Designing a helical binder for a GA module-containing protein

This site poses a problem of mixed chemistry. Its helices expose a long strip of hydrocarbon side chains, bordered by polar groups and several lysines. A binder has to cover the greasy strip without stranding charges away from water, and it has to keep its own fold while doing so.

The target is a GA module-containing protein from Mycoplasmopsis pullorum, possibly just one domain of it: ETKELNKNDINYKWADQGLKNTFDEKLKALKDLIESKDATTELIANAKTNLEKAYNALNGDTKHANLNNKIDTLTSLDDAQRQALKEKIKSFDDYTKAKKLVTNAQNLNDAIKTLQDKISTAENTK

The starting design is a 66-residue minibinder: DSKEFKKILKMIKKLLKILQKKITEVLSDDDDDDDDDDKEDDSLKMLAEQAEILVELVEILIKIFN

Backbone model:
Amino acid sequence: ETKELNKNDINYKWADQGLKNTFDEKLKALKDLIESKDATTELIANAKTNLEKAYNALNGDTKHANLNNKIDTLTSLDDAQRQALKEKIKSFDDYTKAKKLVTNAQNLNDAIKTLQDKISTAENTK
Amino acid sequence: DSKEFKKILKMIKKLLKILQKKITEVLSDDDDDDDDDDKEDDSLKMLAEQAEILVELVEILIKIFN
């Protein structure tokens, strides 16, 4: 249940591996404590706090926001194209592949901008 | 004189419109193939190369007719 939520969660799946490992350790500790006969309300609360801290340390949401901000700058694409790109990158489990797609979209955007500028120059040169 | 220039430039503008439509097609969900993440990446790279070729054509066009 929580494992499947974390698998699809961008804050987790795109986070640095070390941060994911820490989160996984805190999640295991909480699950082990809940299954133990020695669990107390205080021990469970402390383990939940540690898990929350580990989740908040994940940097996948920051990486996602950075990619979305970059997509917003691709002004030679139209609004629908930028939105489609934002939706498509979310399906990648691998942040590196999502970043690569956005980088190639940036290169395409820049080439189109250059083309549009050259066309305008050609139309006005006479 | 400038009639051929304008005709060729108009054709380049039409090619740009076709390229813009292809961007939309690449970014839409076309998962007929497997989950090959590199397919969209390679398609965007190819479209960028086509746009760069069109830039070169415009530059050559200006040199030939100026």

Nothing here is measured in a lab: the structures and the effects of all swaps are computed.

The binder lays two helices, joined by an acidic loop, along the target. Helix 1 runs from the target's K126 toward its L85, and helix 2 runs back again. Each variant is built on the best design so far, called the reference, and compared with it. Swaps are always in the binder.

Variant 1. L9M with K13P is expected to reduce affinity greatly. Both positions lie in helix 1. L9 rests against the target's I119, A122 and E123, whereas methionine reaches only A122. Proline at 13 still touches target I119 but gives up the lysine's salt bridge to E123. It also lacks the backbone NH that a helix needs, so it may distort this stretch. Either swap could be responsible, and the starting design remains the reference.

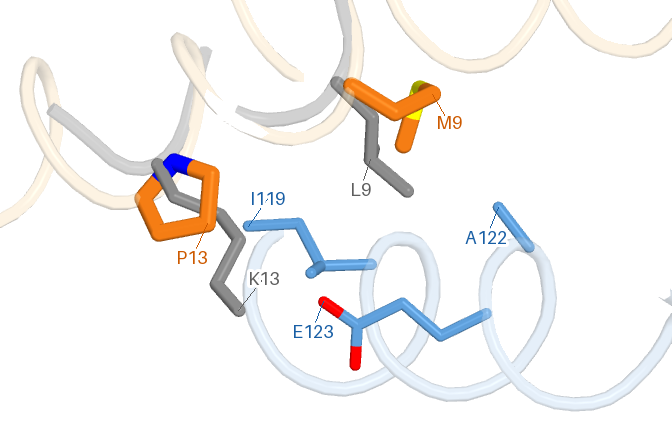
L9M and K13P beside target I119, A122 and E123, with old side chains in gray, new ones in orange and target residues in blue. Each close-up shows one of several predicted models, with close polar atoms joined by dashes; the description keeps to bonds found in a majority of the models.

Variant 2. Together, L27T, E40D and K45H are expected to reduce affinity. L27, in helix 1, spans the target's Q81 and L85, and the shorter threonine keeps only L85. In helix 2, aspartate at 40 preserves the salt bridge to target K88, while histidine at 45 only grazes target N104, against which the lysine lies. With the charge pair intact, thinner packing is a plausible cause. None of the three is kept.

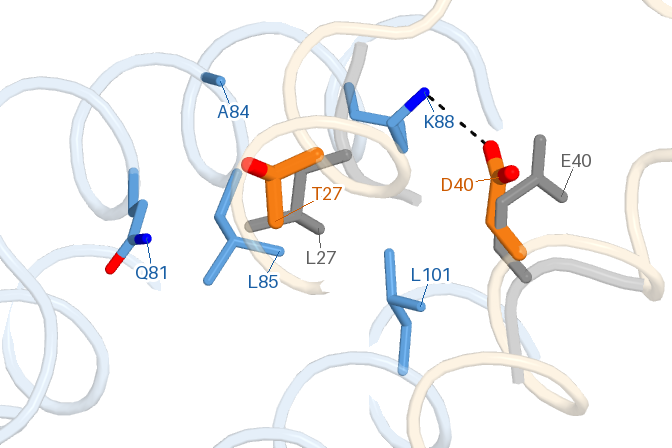
L27T and E40D with target Q81, A84, L85, K88 and L101.

Variant 3. A large drop in affinity is expected from I23D, A48L and A51F. The variant cannot be placed on the target with confidence, so only the old contacts guide us. Binder I23 meets the target's L77, Q81 and L108, while A48 and A51 in helix 2 face L108 and A111. Aspartate would put a charge on a largely greasy patch, and the two bigger side chains may crowd the helices apart. The reference stands.

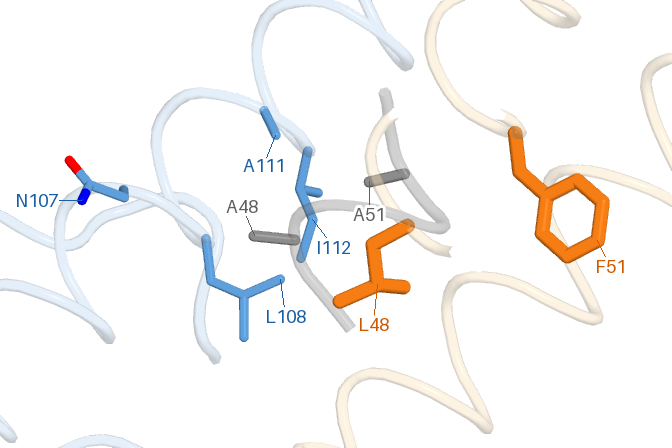
A51F and A48L, laid onto the reference's pose, near target N107, L108, A111 and I112.

Variant 4. The pair D29A and F65H is expected to enhance affinity. Loop position 29 only brushes the target's K88, whether as aspartate or alanine. At the end of helix 2, F65 hardly reaches target K126, but histidine settles against T125. Binder I62 also gains target T121, though L19 loses I112. A more polar ring may suit this rim, and one less charge may ease repulsion within the acidic loop, but the two effects cannot be separated. This variant becomes the reference.

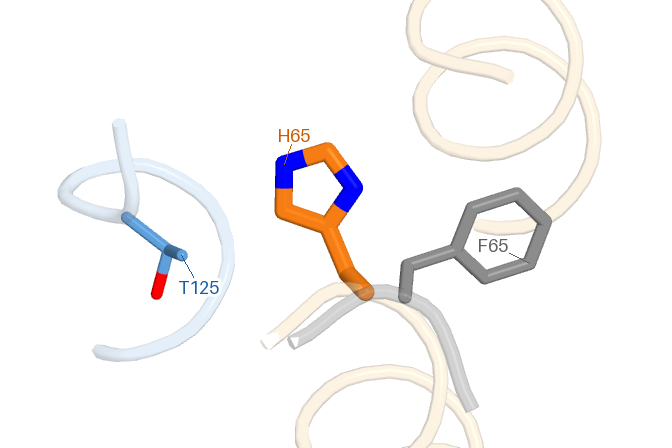
F65H next to target T125.

Variant 5. K13W, L16Y and E40D are expected to leave affinity about the same. Tryptophan at 13 stays on the target's I119 and replaces the salt bridge to E123 with packing and a hydrogen bond. Tyrosine at 16 keeps the leucine's contact with target L115, adds I119 and hydrogen-bonds to Q116. D40 again pairs with target K88. Elsewhere, binder I23 trades L77 for I112, and L47 loses L108. Aromatic rings evidently fit along helix 1, but more contact need not mean a better design. The swaps are not carried forward.

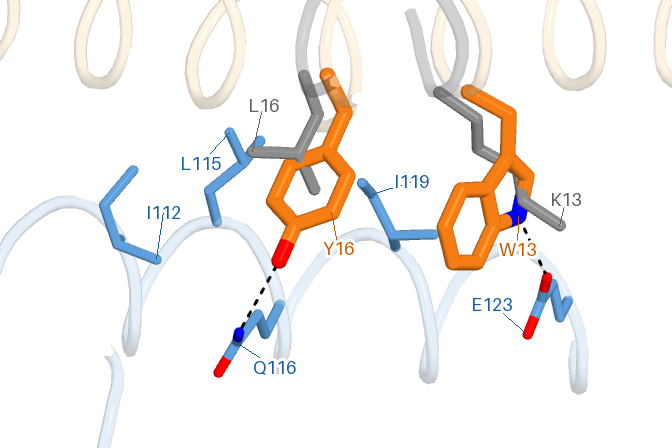
L16Y and K13W against target I112, L115, Q116, I119 and E123.

Variant 6. Combining Q20N, D41N and V55A is expected to enhance affinity. Position 20, in helix 1, keeps its backbone hydrogen bond to the target's Q81. In helix 2, asparagine at 41 gives up the aspartate's salt bridge to target K100 but retains the hydrogen bond to N104. It also lies against L101 and bonds to that residue's backbone, which is possible because an amide can donate hydrogen bonds and a carboxylate cannot. Binder D38 takes over K100, and D37 pairs with K97. Alanine at 55 loses target T114 but keeps L115 and K118. The rearranged polar network is an appealing explanation, though no swap is tested alone. All three enter the reference.

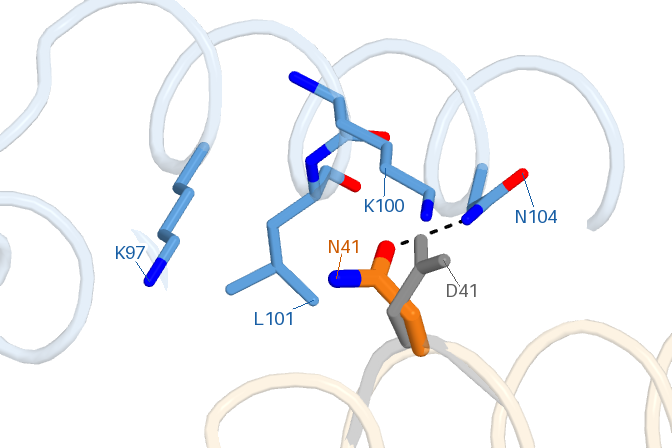
D41N among target K97, K100, L101 and N104.

Variant 7. With L16M, L47S and L54K, affinity is expected to fall sharply. No reliable bound arrangement emerges. In the reference, L16 and L54 close on the target's L115 from the two binder helices, and L47 covers target L108. Methionine is still hydrophobic, but serine is small and polar, and lysine brings a charge. The latter two are the likelier culprits, since they remove hydrocarbon from the middle of the interface. The variant is set aside.

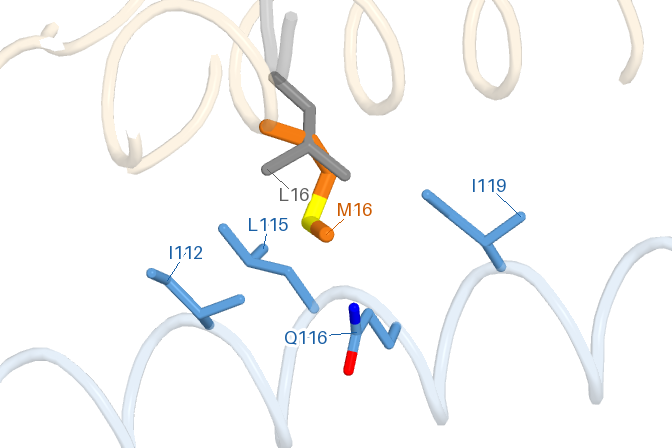
L16M near target I112, L115, Q116 and I119.

Variant 8. Little change in affinity is expected from F5Y and E59D. Tyrosine at 5, early in helix 1, keeps the phenylalanine's contact with the target's A122 and adds a hydrogen bond to its backbone. Aspartate at 59 preserves the salt bridge to target K118 and now lies against that side chain. A hydrogen bond at the rim probably earns little because water offers the same thing. The reference is unchanged.

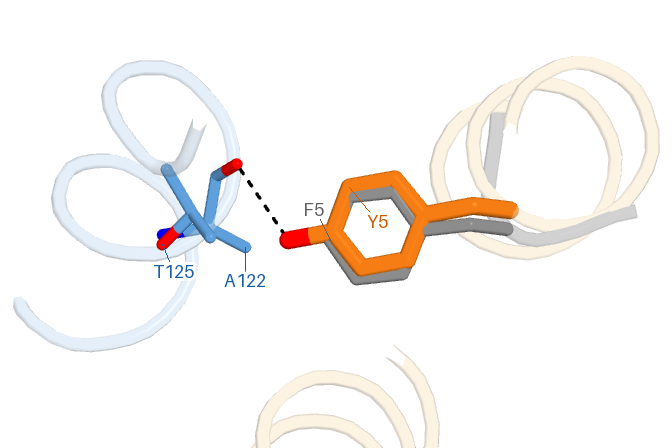
F5Y beside target A122 and T125.

Variant 9. D30P and E40R are expected to have no clear effect on affinity. Loop residue D30 has no lasting contact, and proline only skims the target's K88. Arginine at 40 turns a salt bridge with K88 into a meeting of like charges, although it lies along K88 and reaches target L101. Binder D38 also loses its bridge to K100, and L27 loses L85. The contacts do not explain why so little changes, but the pairing at 40 seems dispensable. Neither swap is adopted.

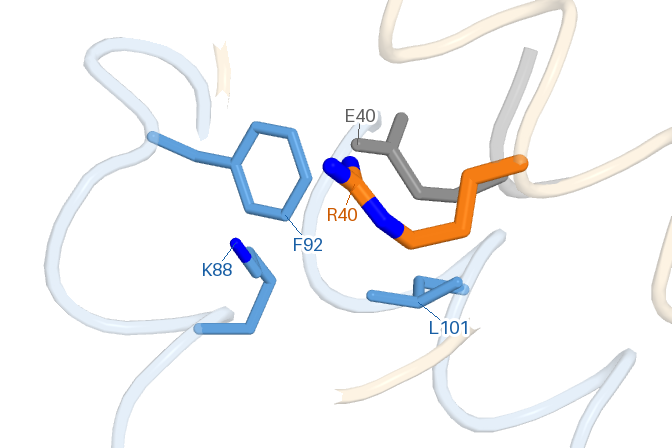
E40R with target K88, F92 and L101.

Variant 10. Affinity is expected to hold steady with I23V and L54F. Valine at 23 is one carbon shorter than isoleucine yet still meets the target's Q81 and L108. Phenylalanine at 54 covers target L115 as leucine does, and binder L19 regains I112. Both positions appear to accept some change in size when the side chain stays hydrophobic. With no gain, the reference stays.

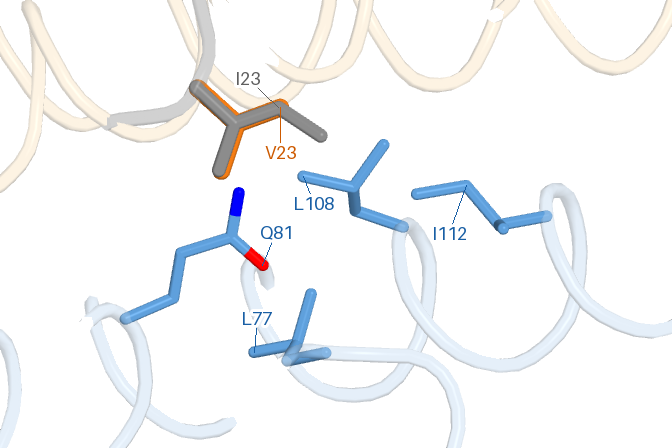
I23V near target L77, Q81, L108 and I112.

Variant 11. K13I together with V58F is expected to reduce affinity greatly. Isoleucine at 13 makes no steady contact, giving up both the target's I119 and the bridge to E123. In helix 2, phenylalanine at 58 adds target A122 to the valine's K118 and I119, but binder L9 loses A122 and I62 loses T121. The ring may be displacing its neighbors just as position 13 loses its polar anchor. Both swaps are dropped.

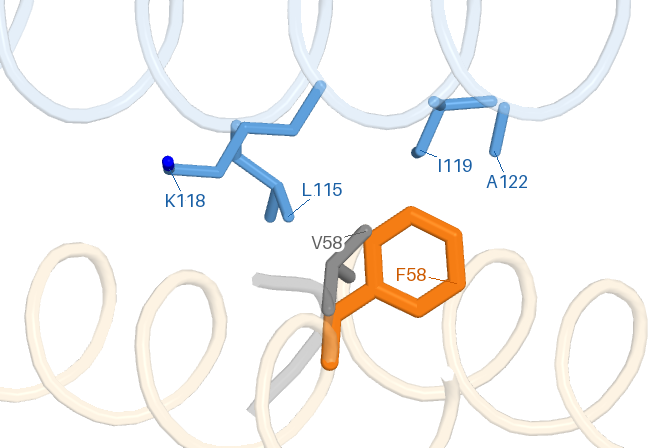
V58F against target L115, K118, I119 and A122.

Variant 12. The set L9R, D37E and L54F is expected to reduce affinity by a wide margin. Arginine at 9 touches only the target's E123, abandoning I119 and A122. Glutamate at 37 stays on target F92 and K97 and bonds to the backbone of D93, but it loses the salt bridge to K97 and approaches the like-charged D94. F54 still covers target L115, although binder L16 no longer does. Since L54F is tolerated in variant 10, suspicion falls on the other two swaps. The reference holds.

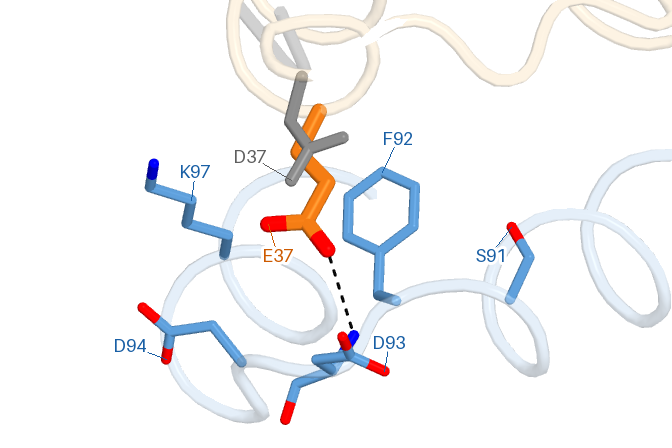
D37E near target S91, F92, D93, D94 and K97.

Variant 13. L27E, A51N and A55P are expected to cost a great deal of affinity. How this variant would sit on the target is uncertain. Glutamate replaces a leucine lying on the target's Q81 and L85, asparagine puts a polar group opposite target A111, and proline interrupts helix 2 where it crosses L115 and K118. Each is a plausible liability, and none is retained.

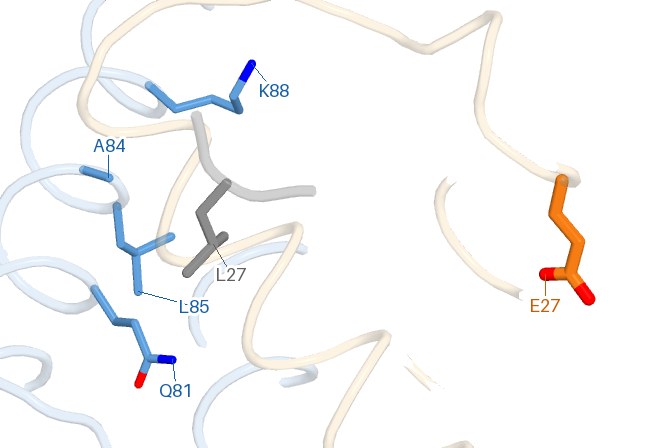
L27E, laid onto the reference's pose, with target Q81, A84, L85 and K88.

Variant 14. For K13V with L27P, the expectation is reduced affinity. Valine at 13 touches the target's I119 but offers nothing to E123. Proline at 27 keeps target L85 and exchanges Q81 for A84 and K88, perhaps by reshaping the end of helix 1. New contacts from binder L19 to I112 and from I23 to L77 are not enough to compensate. The reference is kept.

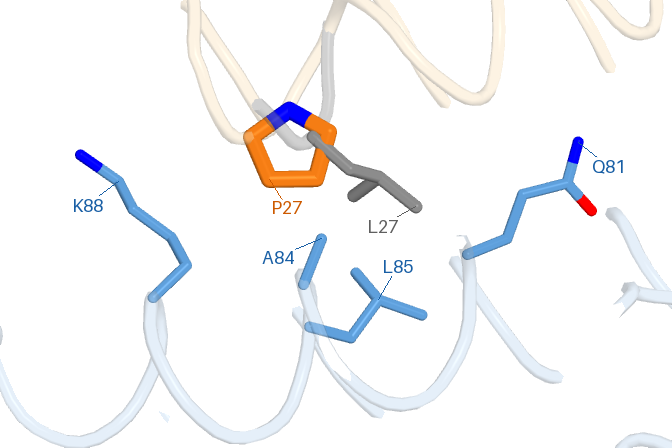
L27P beside target Q81, A84, L85 and K88.

Variant 15. L16M, E52D and A55G are expected to leave affinity essentially unchanged. Methionine at 16 keeps the target's L115 and adds Q116. Position 52, in helix 2, scarcely meets target A111 with either acid, and glycine at 55 retains only faint contact with L115 and K118. Position 55 thus seems to supply little packing. The tolerance of L16M also supports blaming L47S or L54K in variant 7. These swaps are left behind.

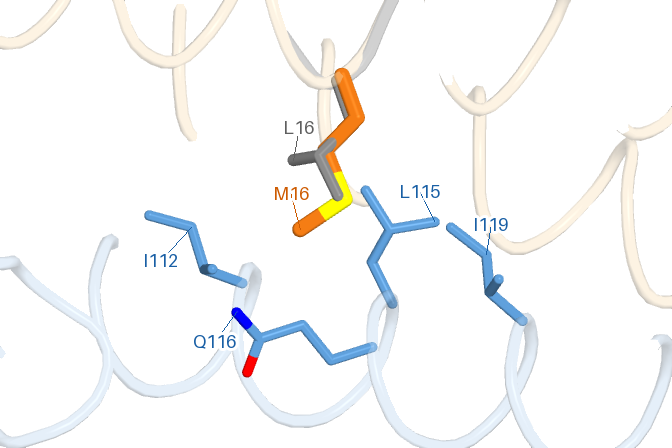
L16M alongside target I112, L115, Q116 and I119.

Variant 16. No real shift in affinity is expected from K45I and A51I. Isoleucine at 45 lies against the target's N104 as lysine does. At 51, isoleucine extends the alanine's contact with target A111 to I112 and L115, and binder N20 gains a hydrogen bond to Q81. There is evidently room at 51, so bulk there is not necessarily what goes wrong in variant 3. Filling the space brings no benefit, and the reference stays.

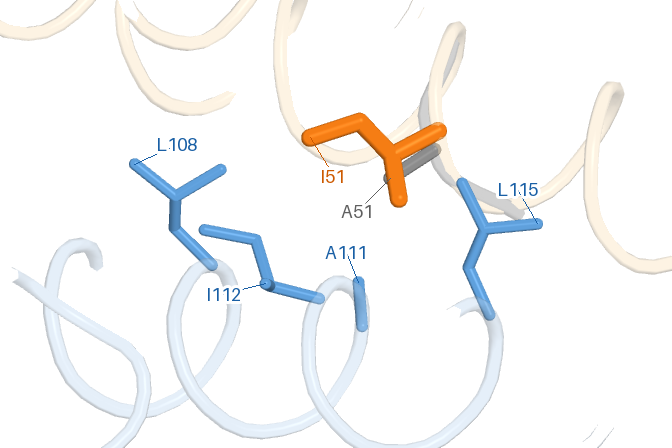
A51I among target L108, A111, I112 and L115.

The best design overall is variant 6, which carries Q20N, D29A, D41N, V55A and F65H. It is expected to have higher affinity than the start, and its interface is predicted with confidence.

Its sequence is: DSKEFKKILKMIKKLLKILNKKITEVLSADDDDDDDDDKENDSLKMLAEQAEILAELVEILIKIHN

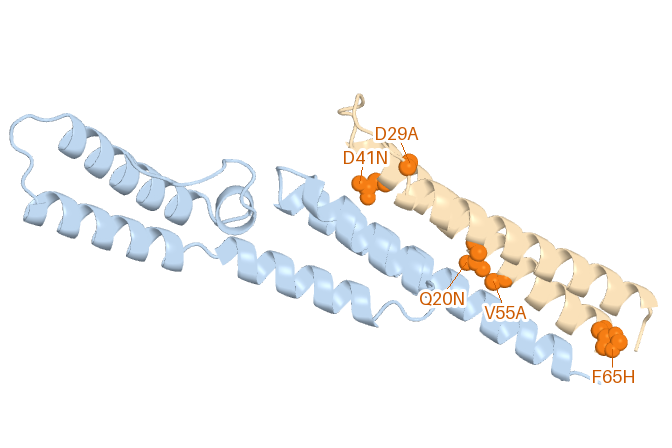
The final complex, with the target in pale blue, the binder in pale orange and side chains that differ from the start as orange spheres.

What does this target want? The predictions favor continuous hydrophobic cover of its L85, L101, L108, L115, I119 and A122, supplied by binder positions 9, 16, 23, 27, 44, 47, 54 and 58. Positions 16, 23 and 54 accept other hydrophobic shapes, and 51 takes alanine or isoleucine. Leucine is the safest choice at 9 and 27, as is valine at 58, and a small residue suffices at 55.

Along the borders, the predictions favor a long side chain at 13 that can bond to target E123, an amide at 41 for N104 and the L101 backbone, and acids at 37, 38 and 59 facing K97, K100 and K118. The charge at 40 appears to matter less. They disfavor charged or small polar groups on the hydrophobic strip, proline within the helices, and short hydrophobic residues at 13. Because every variant combines swaps, these preferences remain inferences from patterns.